Minibinder design against a DUF3783 domain-containing protein

Target, from a Christensenellaceae bacterium (possibly one domain of the protein): MQAKLLCYNLTGDRARFVNALCAEMNIDMQMVDKSEYSKPLSELLGFDTQADIKYTGEGLTDEMLVLCFFTQDMLKNFLTAFRQNGVKPVALKAMLTEHNFEWSSLELYKDLKQEHEYFSKNKQGNA

Starting binder, 92 residues: SIEAVKEQILNWFLNYLDELDEEELDELFEIMDDIAEEVVERLEEKGEDADDPKAIKKEVKKVKKEMLKESKFKPVRQNKKLRAIFFSVLNQ

The two are predicted to dock like this:
């Protein structure tokens, strides 16, 4: 299965870097429009047909990446490329899994936001 | 399945990986694989579903607790950064 990267709210130089990196690594990059935020991830990837409900509010405003069908080697290379090129990493990332496969982007984002806040607090010295 | 367990563990660690170099990533991936193998073995011994995220999460926490006791995971004489990541990730 070709690796795919779902991208949210990426703009400017970071979007260009990610696009170039994906082309180099043969990763299918897809920008997800806000009208699709309520669709299951599976539907965005073309696996299921669901009701096409357009979302027009705000609910996913941070940069986010969903890494689909990545091998461990691809993940390592993808992550290290940011540091090797002096590019600030995208803070919110998730791997597509069997259990989030039918979640919406909004559900995934909310889950990642809570996780990210927890981990940021742990850097304060709880480790 | 081992794949489901590996994916779940990796997803928990994913946002801690940005600060790691290639050597640290290699070491972390090896440790994650060791944990996944132990977790699958335990779930299969109990007859529990190795594809169920709740079962996986519960068992990973037990394995982490044993790593803190050291005796079962002798190769886990690690990089202090990796220990901090494991503590942060496996406390959620």
């Amino acid at each position: 299965m070709q690796a795919k990267l779902l991208c949210y709210n990426l703009t400017g130089d970071r979007a260009r870097f990610v696009n170039a990196l994906c082309a180099e690594m043969n990763i299918d990059m897809q920008m997800v429009d806000k009208s699709e935020y309520s669709k299951p991830l599976s539907e965005l990837l073309g696996f299921d047909t669901q009701a096409d409900i357009k979302y027009t509010g705000e609910g996913l405003t941070d940069e986010m990446l969903v890494l689909c069908f990545f091998t461990q080697d691809m993940l390592k290379n993808f992550l290290t490329a940011f540091r090797q090129n002096g590019v600030k990493p995208v803070a919110l990332k998730a791997m597509l899994t069997e259990h989030n496969f039918e979640w919406s982007s909004l559900e995934l984002y909310k889950d990642l936001k809570q996780e990210h806040e927890y981990f940021s607090k742990n850097k304060q010295g709880n480790a | 399945s081992i794949e489901a367990v590996k994916e779940q563990i990796l997803n928990w660690f994913l946002n801690y990986l940005d600060e790691l170099d290639e050597e640290e990533l290699d070491e972390l991936f090896e440790i994650m694989d060791d944990i996944a193998e132990e977790v699958v073995e335990r779930l299969e011994e109990k007859g529990e579903d190795a594809d169920d995220p709740k079962a996986i999460k519960k068992e990973v926490k037990k394995v982490k607790k044993e790593m803190l006791k050291e005796s079962k995971f002798k190769p886990v004489r690690q990089n202090k950064k990796l220990r901090a990541i494991f503590f942060s990730v496996l406390n959620q």

The binder's first helix lies along target strand residues Lys93 to Met95, and its second helix meets the target helix bearing Gln72, Leu75, Lys76 and Leu79. At the edges are the target's Thr97 to His99 loop and its Tyr118 and Phe119. All structures here, and all judgments of whether binding rises, falls or holds, are computed rather than measured. Each candidate edits the current lead, initially the starting binder.

1. Asn11Tyr + Leu14Glu + Asp21Trp + Pro53Ser: predicted binding deteriorates versus the current lead. Tyr11 loses asparagine's hydrogen bond to the target's Met95 backbone. Glu14 makes such a bond, but gives up leucine's packing and sits near the like charge of target Glu115. Trp21 rests against target Arg83, Ser53 leaves target His99, and the pose shifts. Putting a charge at a largely nonpolar spot may be part of the cost.

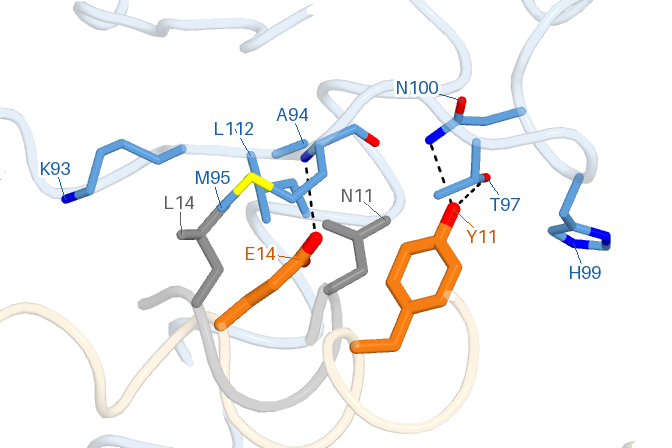
Leu14Glu and Asn11Tyr near target Lys93, Ala94 and Met95, with old side chains gray, new ones orange and target residues blue. Each close-up shows one of several predicted models, with close polar atoms joined by dashes; the text counts only contacts that most of the models share.

2. If we introduce Pro53Val, we can expect tighter binding. Both residues pack against target His99 from helix 3. Elsewhere, an unfavorable approach of binder Asp51 to target Glu98 disappears, as does binder Gln92's contact with target Glu115. The contacts do not clearly explain the gain, but it belongs to this edit alone. Val53 is carried forward.

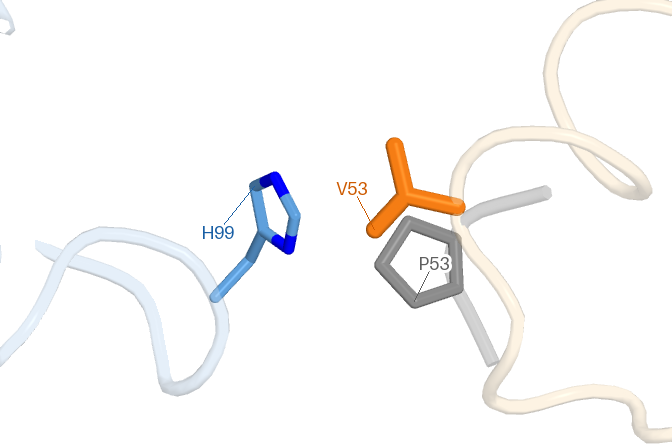
Pro53Val beside target His99.

3. In terms of binding the target, Glu7Ile + Leu10Arg + Asn11His is predicted to make the binder superior to the current lead. Ile7 packs on target Thr97, which glutamate only grazed. Arg10 keeps leucine's contact with target Leu75 and adds a hydrogen bond to target Gln72. His11 retains the bond to the target's Met95 backbone while spreading onto Ala94 and Thr97. Broader coverage by helix 1 probably helps, and all three edits are kept.

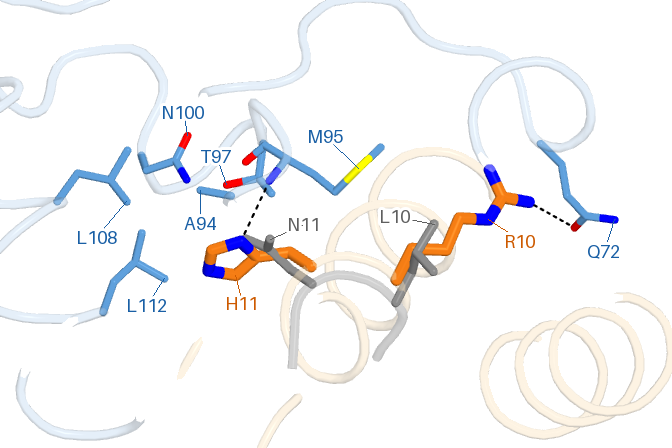
Asn11His and Leu10Arg with target Gln72, Ala94, Met95 and Thr97.

4. Leu14Lys + Asp33Gly + Val53Ala: modelled binding falls below that of the current lead. Lys14 abandons the target's Leu79 and Lys93 to Met95 for Leu112 and a salt bridge with Glu115. Gly33 loses a marginal contact with target Gln72, and Ala53 scarcely reaches target His99. Binder Arg10 and Asn15 also lose their hydrogen bonds. The salt bridge apparently cannot repay these losses.

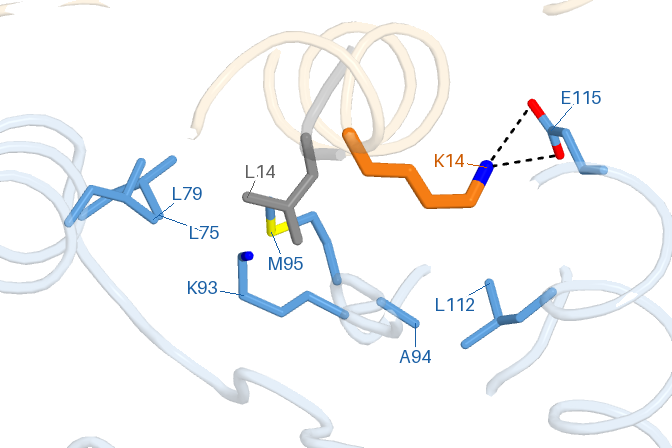
Leu14Lys among target Leu79, Lys93, Met95, Leu112 and Glu115.

5. With Glu19Asp, we can expect steady binding. The backbone of this binder loop residue hydrogen-bonds to target Arg83 before the edit, and only a faint contact remains afterward. That bond seems to matter little, and the lead is unchanged.

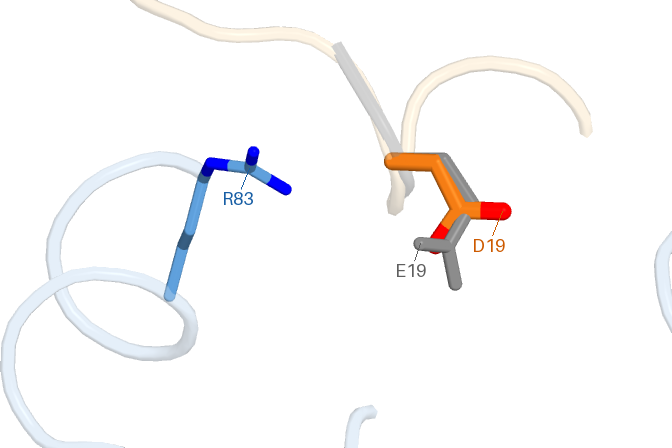
Glu19Asp next to target Arg83.

6. Gln8Glu + Phe29Val + Asp52Glu + Leu90Ala is predicted to make the binder far inferior to the current lead. The variant cannot be placed reliably on the target, so its contacts are unknown. In the lead, Gln8 hydrogen-bonds to target Thr97 and Phe29 covers target Gln72, Leu75 and Lys76, while Asp52 and Leu90 contribute little direct contact. Losing the aromatic ring is a plausible cause, though it is not tested alone.

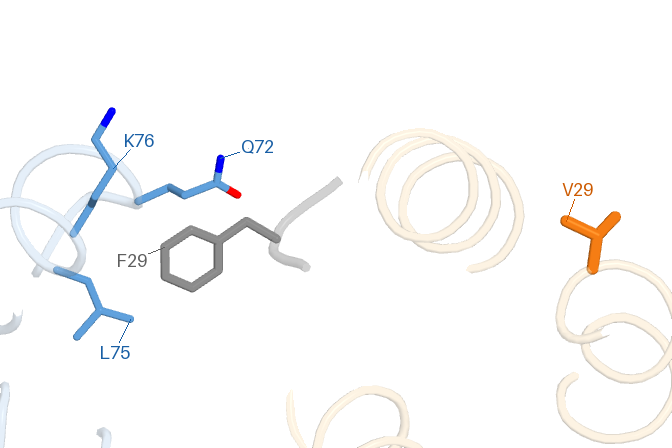
Phe29Val, laid onto the earlier design's pose, with target Gln72, Leu75 and Lys76.

7. Leu14Ile: predicted binding holds steady. Isoleucine keeps contact with the target's Lys93 and Met95 and trades Leu79 and Ala94 for Leu67 and Leu75. This patch appears to accept either shape of a similarly sized hydrophobic side chain. The lead retains leucine.

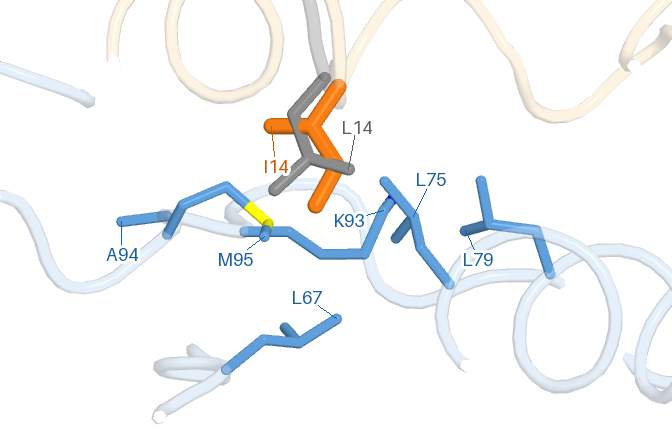
Leu14Ile among target Leu67, Leu75, Leu79, Lys93 and Met95.

8. If we introduce Ile7Glu + His11Asn + Val53Pro, the model gives much looser binding. These edits restore the starting residues while leaving Arg10. Glu7 only brushes target Thr97, and Asn11 keeps the bond to the target's Met95 backbone but loses Ala94 and Thr97. Pro53 still meets target His99. Arg10 by itself therefore seems unable to account for the earlier gains.

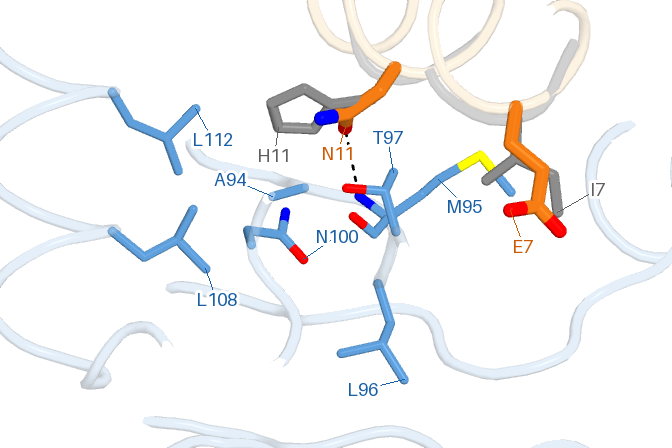
His11Asn and Ile7Glu along target Ala94 to Thr97.

9. For predicted binding, Ala4Trp + Ile7Val + Val53Leu puts the binder on par with the current lead. Trp4 adds target Thr97 to alanine's contact with Glu98. Val7 stays on target Thr97 and also touches Met95, while Leu53 stays on target His99. The added bulk brings no evident net benefit, and the edits are dropped.

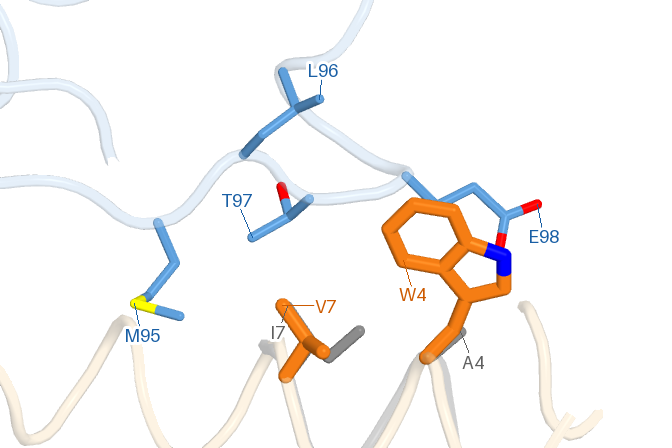
Ile7Val and Ala4Trp beside target Met95, Thr97 and Glu98.

10. Val60Phe: computed binding stays level with the current lead. Neither side chain at this helix 3 position makes lasting contact with the target, which probably explains the indifference. Val60 stays.

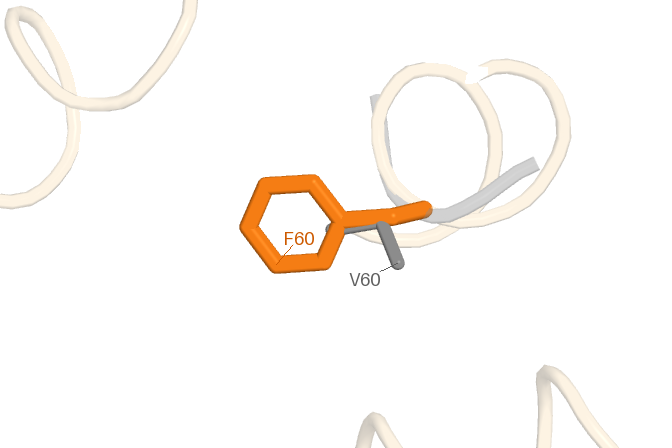
Val60Phe, with no target residue close enough to be drawn.

11. With Glu22Gln + Phe29Pro + Ile56Val, we can expect looser binding. Gln22 exchanges a salt bridge with target Lys76 for a hydrogen bond to target Thr80. Pro29 reaches only Gln72 on the target, losing Leu75 and Lys76, and Val56 loses a slight touch on target His99. Position 29 is a likely culprit, since proline removes the ring's packing and tends to disrupt helices.

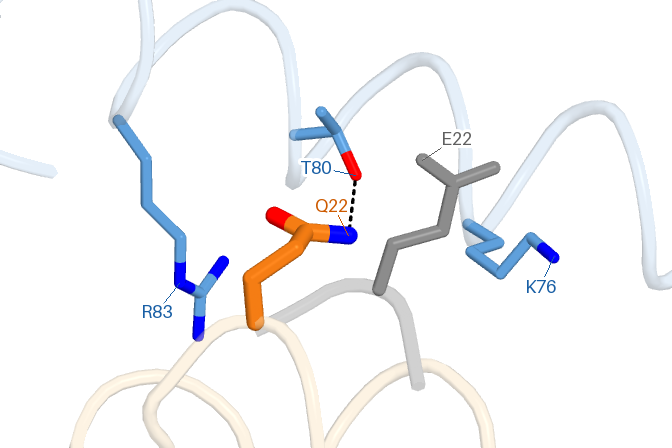
Glu22Gln near target Lys76, Thr80 and Arg83.

12. Arg10Lys + Leu14Ala + Asp26Glu + Val53Leu leaves the binder inferior to the current lead in predicted binding. Lys10 still bonds to target Gln72 but loses Leu75. Ala14 touches only Lys93 of leucine's target partners. Glu26 preserves the salt bridge to target Lys76, and Leu53 the contact with target His99. With those interactions intact, thinner nonpolar packing at 10 and 14 is the likelier cause.

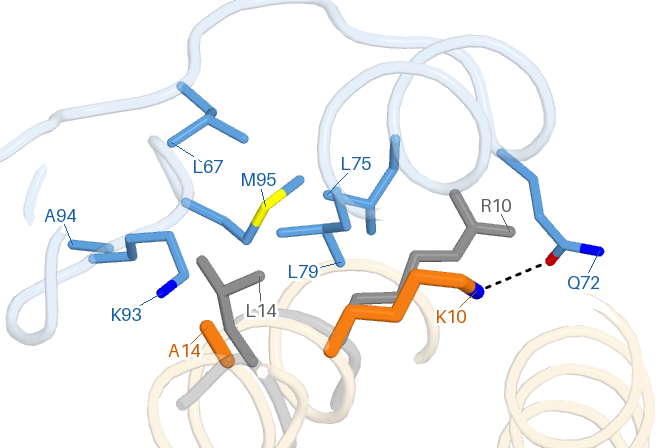
Leu14Ala and Arg10Lys with target Gln72, Leu75, Leu79, Lys93 and Met95.

13. Ala84Lys: modelled binding holds steady. Alanine in helix 5 has no stable target partner, and the longer lysine merely grazes target Lys123. The position seems too peripheral to matter, and the lead is unchanged.

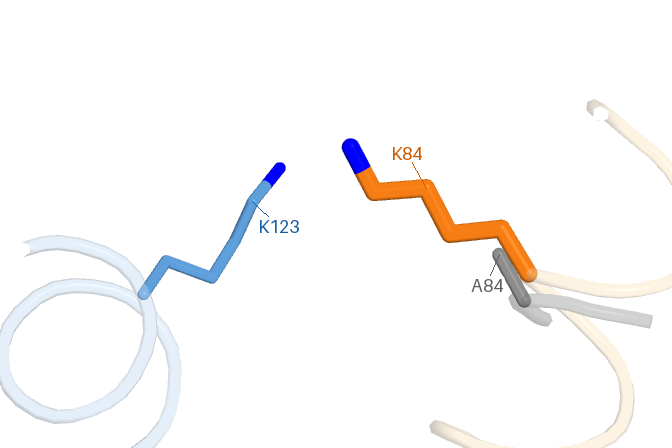
Ala84Lys near target Lys123.

14. If we introduce Glu19Asp + Asp33Asn + Ala50Leu + Glu70Leu, we can expect tighter binding. Asn33 forms a hydrogen bond to target Gln72, which aspartate hardly reached. Asp19 here keeps the backbone bond to target Arg83, and positions 50 and 70 stay off the target. Since Glu19Asp alone is neutral, the new amide bond is an attractive explanation, though the leucines could act indirectly. All four edits are carried forward.

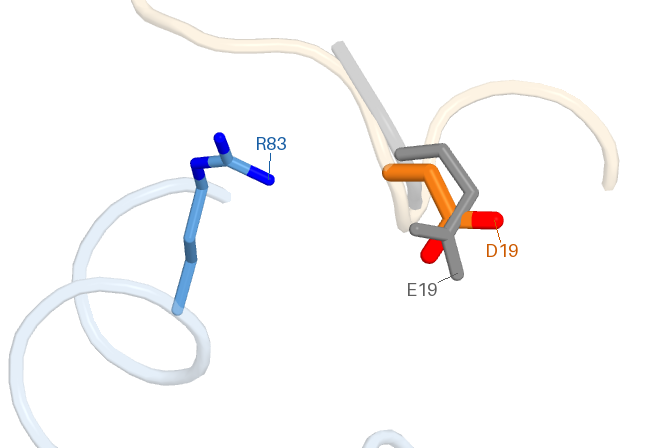
Glu19Asp beside target Arg83.

15. In terms of predicted binding, Val53Leu leaves the binder on par with the current lead. Leucine packs against target His99 as valine does, suggesting that either branched aliphatic side chain serves. Val53 stays.

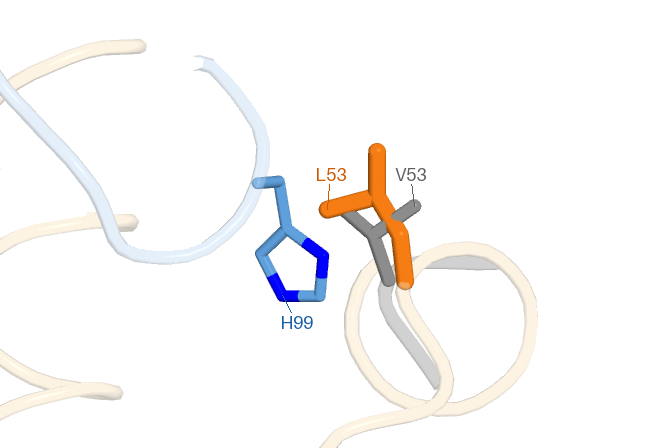
Val53Leu against target His99.

16. Leu14Gln + Leu20Met + Phe29Trp: predicted binding deteriorates sharply. Gln14 bonds to the target's Met95 backbone but packs only on Ala94. Met20 gains a backbone bond to target Arg83, and Trp29 bonds to target Gln72 and keeps Leu75 but loses Lys76. The pose shifts, and binder Ala4, Gln8 and Arg10 lose interactions. The new hydrogen bonds seem a poor trade for helix 1's fit.

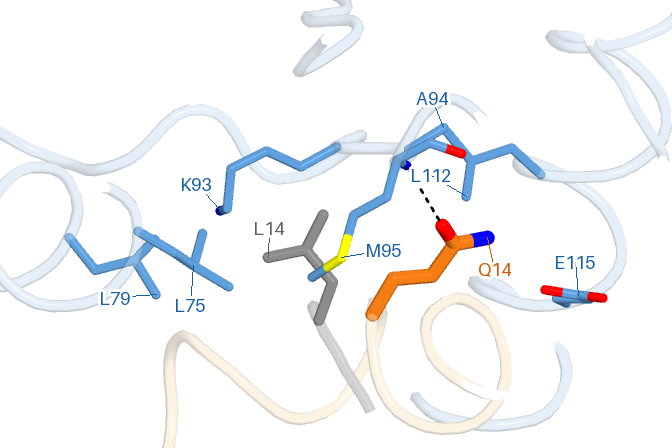
Leu14Gln among target Leu79, Lys93, Ala94 and Met95.

17. With Glu22Lys, we can expect steady binding. Lysine gives up the salt bridge to target Lys76 but still packs there, touches target Thr80 and hydrogen-bonds to target Asn77. The salt bridge thus appears replaceable. The lead retains glutamate.

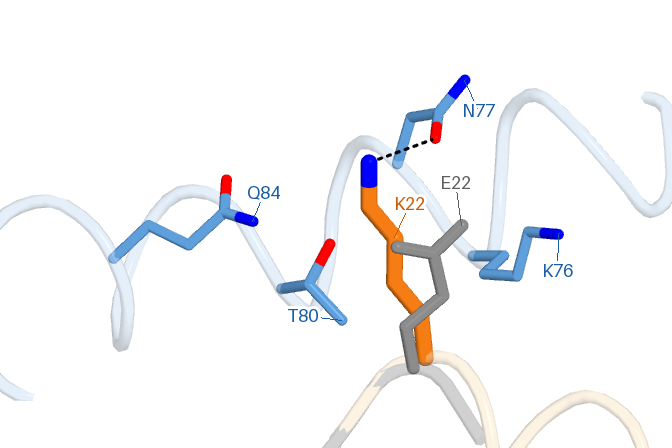
Glu22Lys with target Lys76, Asn77 and Thr80.

The best design is candidate 14, which has a confidently modelled interface and is predicted to bind far better than the starting binder. It carries Glu7Ile + Leu10Arg + Asn11His + Glu19Asp + Asp33Asn + Ala50Leu + Pro53Val + Glu70Leu.

Final sequence: SIEAVKIQIRHWFLNYLDDLDEEELDELFEIMNDIAEEVVERLEEKGEDLDDVKAIKKEVKKVKKEMLKLSKFKPVRQNKKLRAIFFSVLNQ

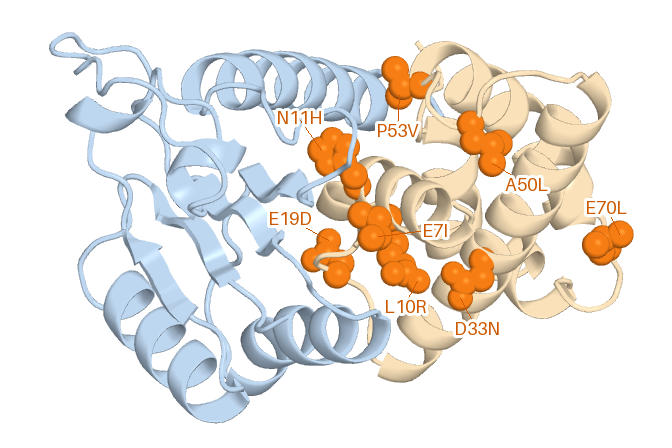
The final complex, with the target pale blue, the binder pale orange and side chains that differ from the start as orange spheres.

The predictions favor a binder anchored by Leu or Ile at 14, against the target's Lys93 to Met95 strand and nearby leucines, and by Phe at 29, over target Gln72, Leu75 and Lys76. Around these they favor Ile or Val at 7 for target Thr97, His at 11 for the target's Met95 backbone, and Arg at 10 and Asn at 33 for target Gln72, although these arrive in combined edits. Val or Leu at 53 suits target His99. Throughout the leads, binder Asn15 and Asp18 engage target Lys93, and an acid at 26 pairs with target Lys76. Positions 19, 22, 60 and 84 tolerate the single edits tried.

The predictions disfavor charged, polar or tiny residues at 14, replacing Phe29 with Val, Pro or Trp, and returning to Pro53. The evidence against the changes at 14 and 29 comes from combined edits, but it points the same way: avoid giving up central hydrophobic packing for a new hydrogen bond or salt bridge.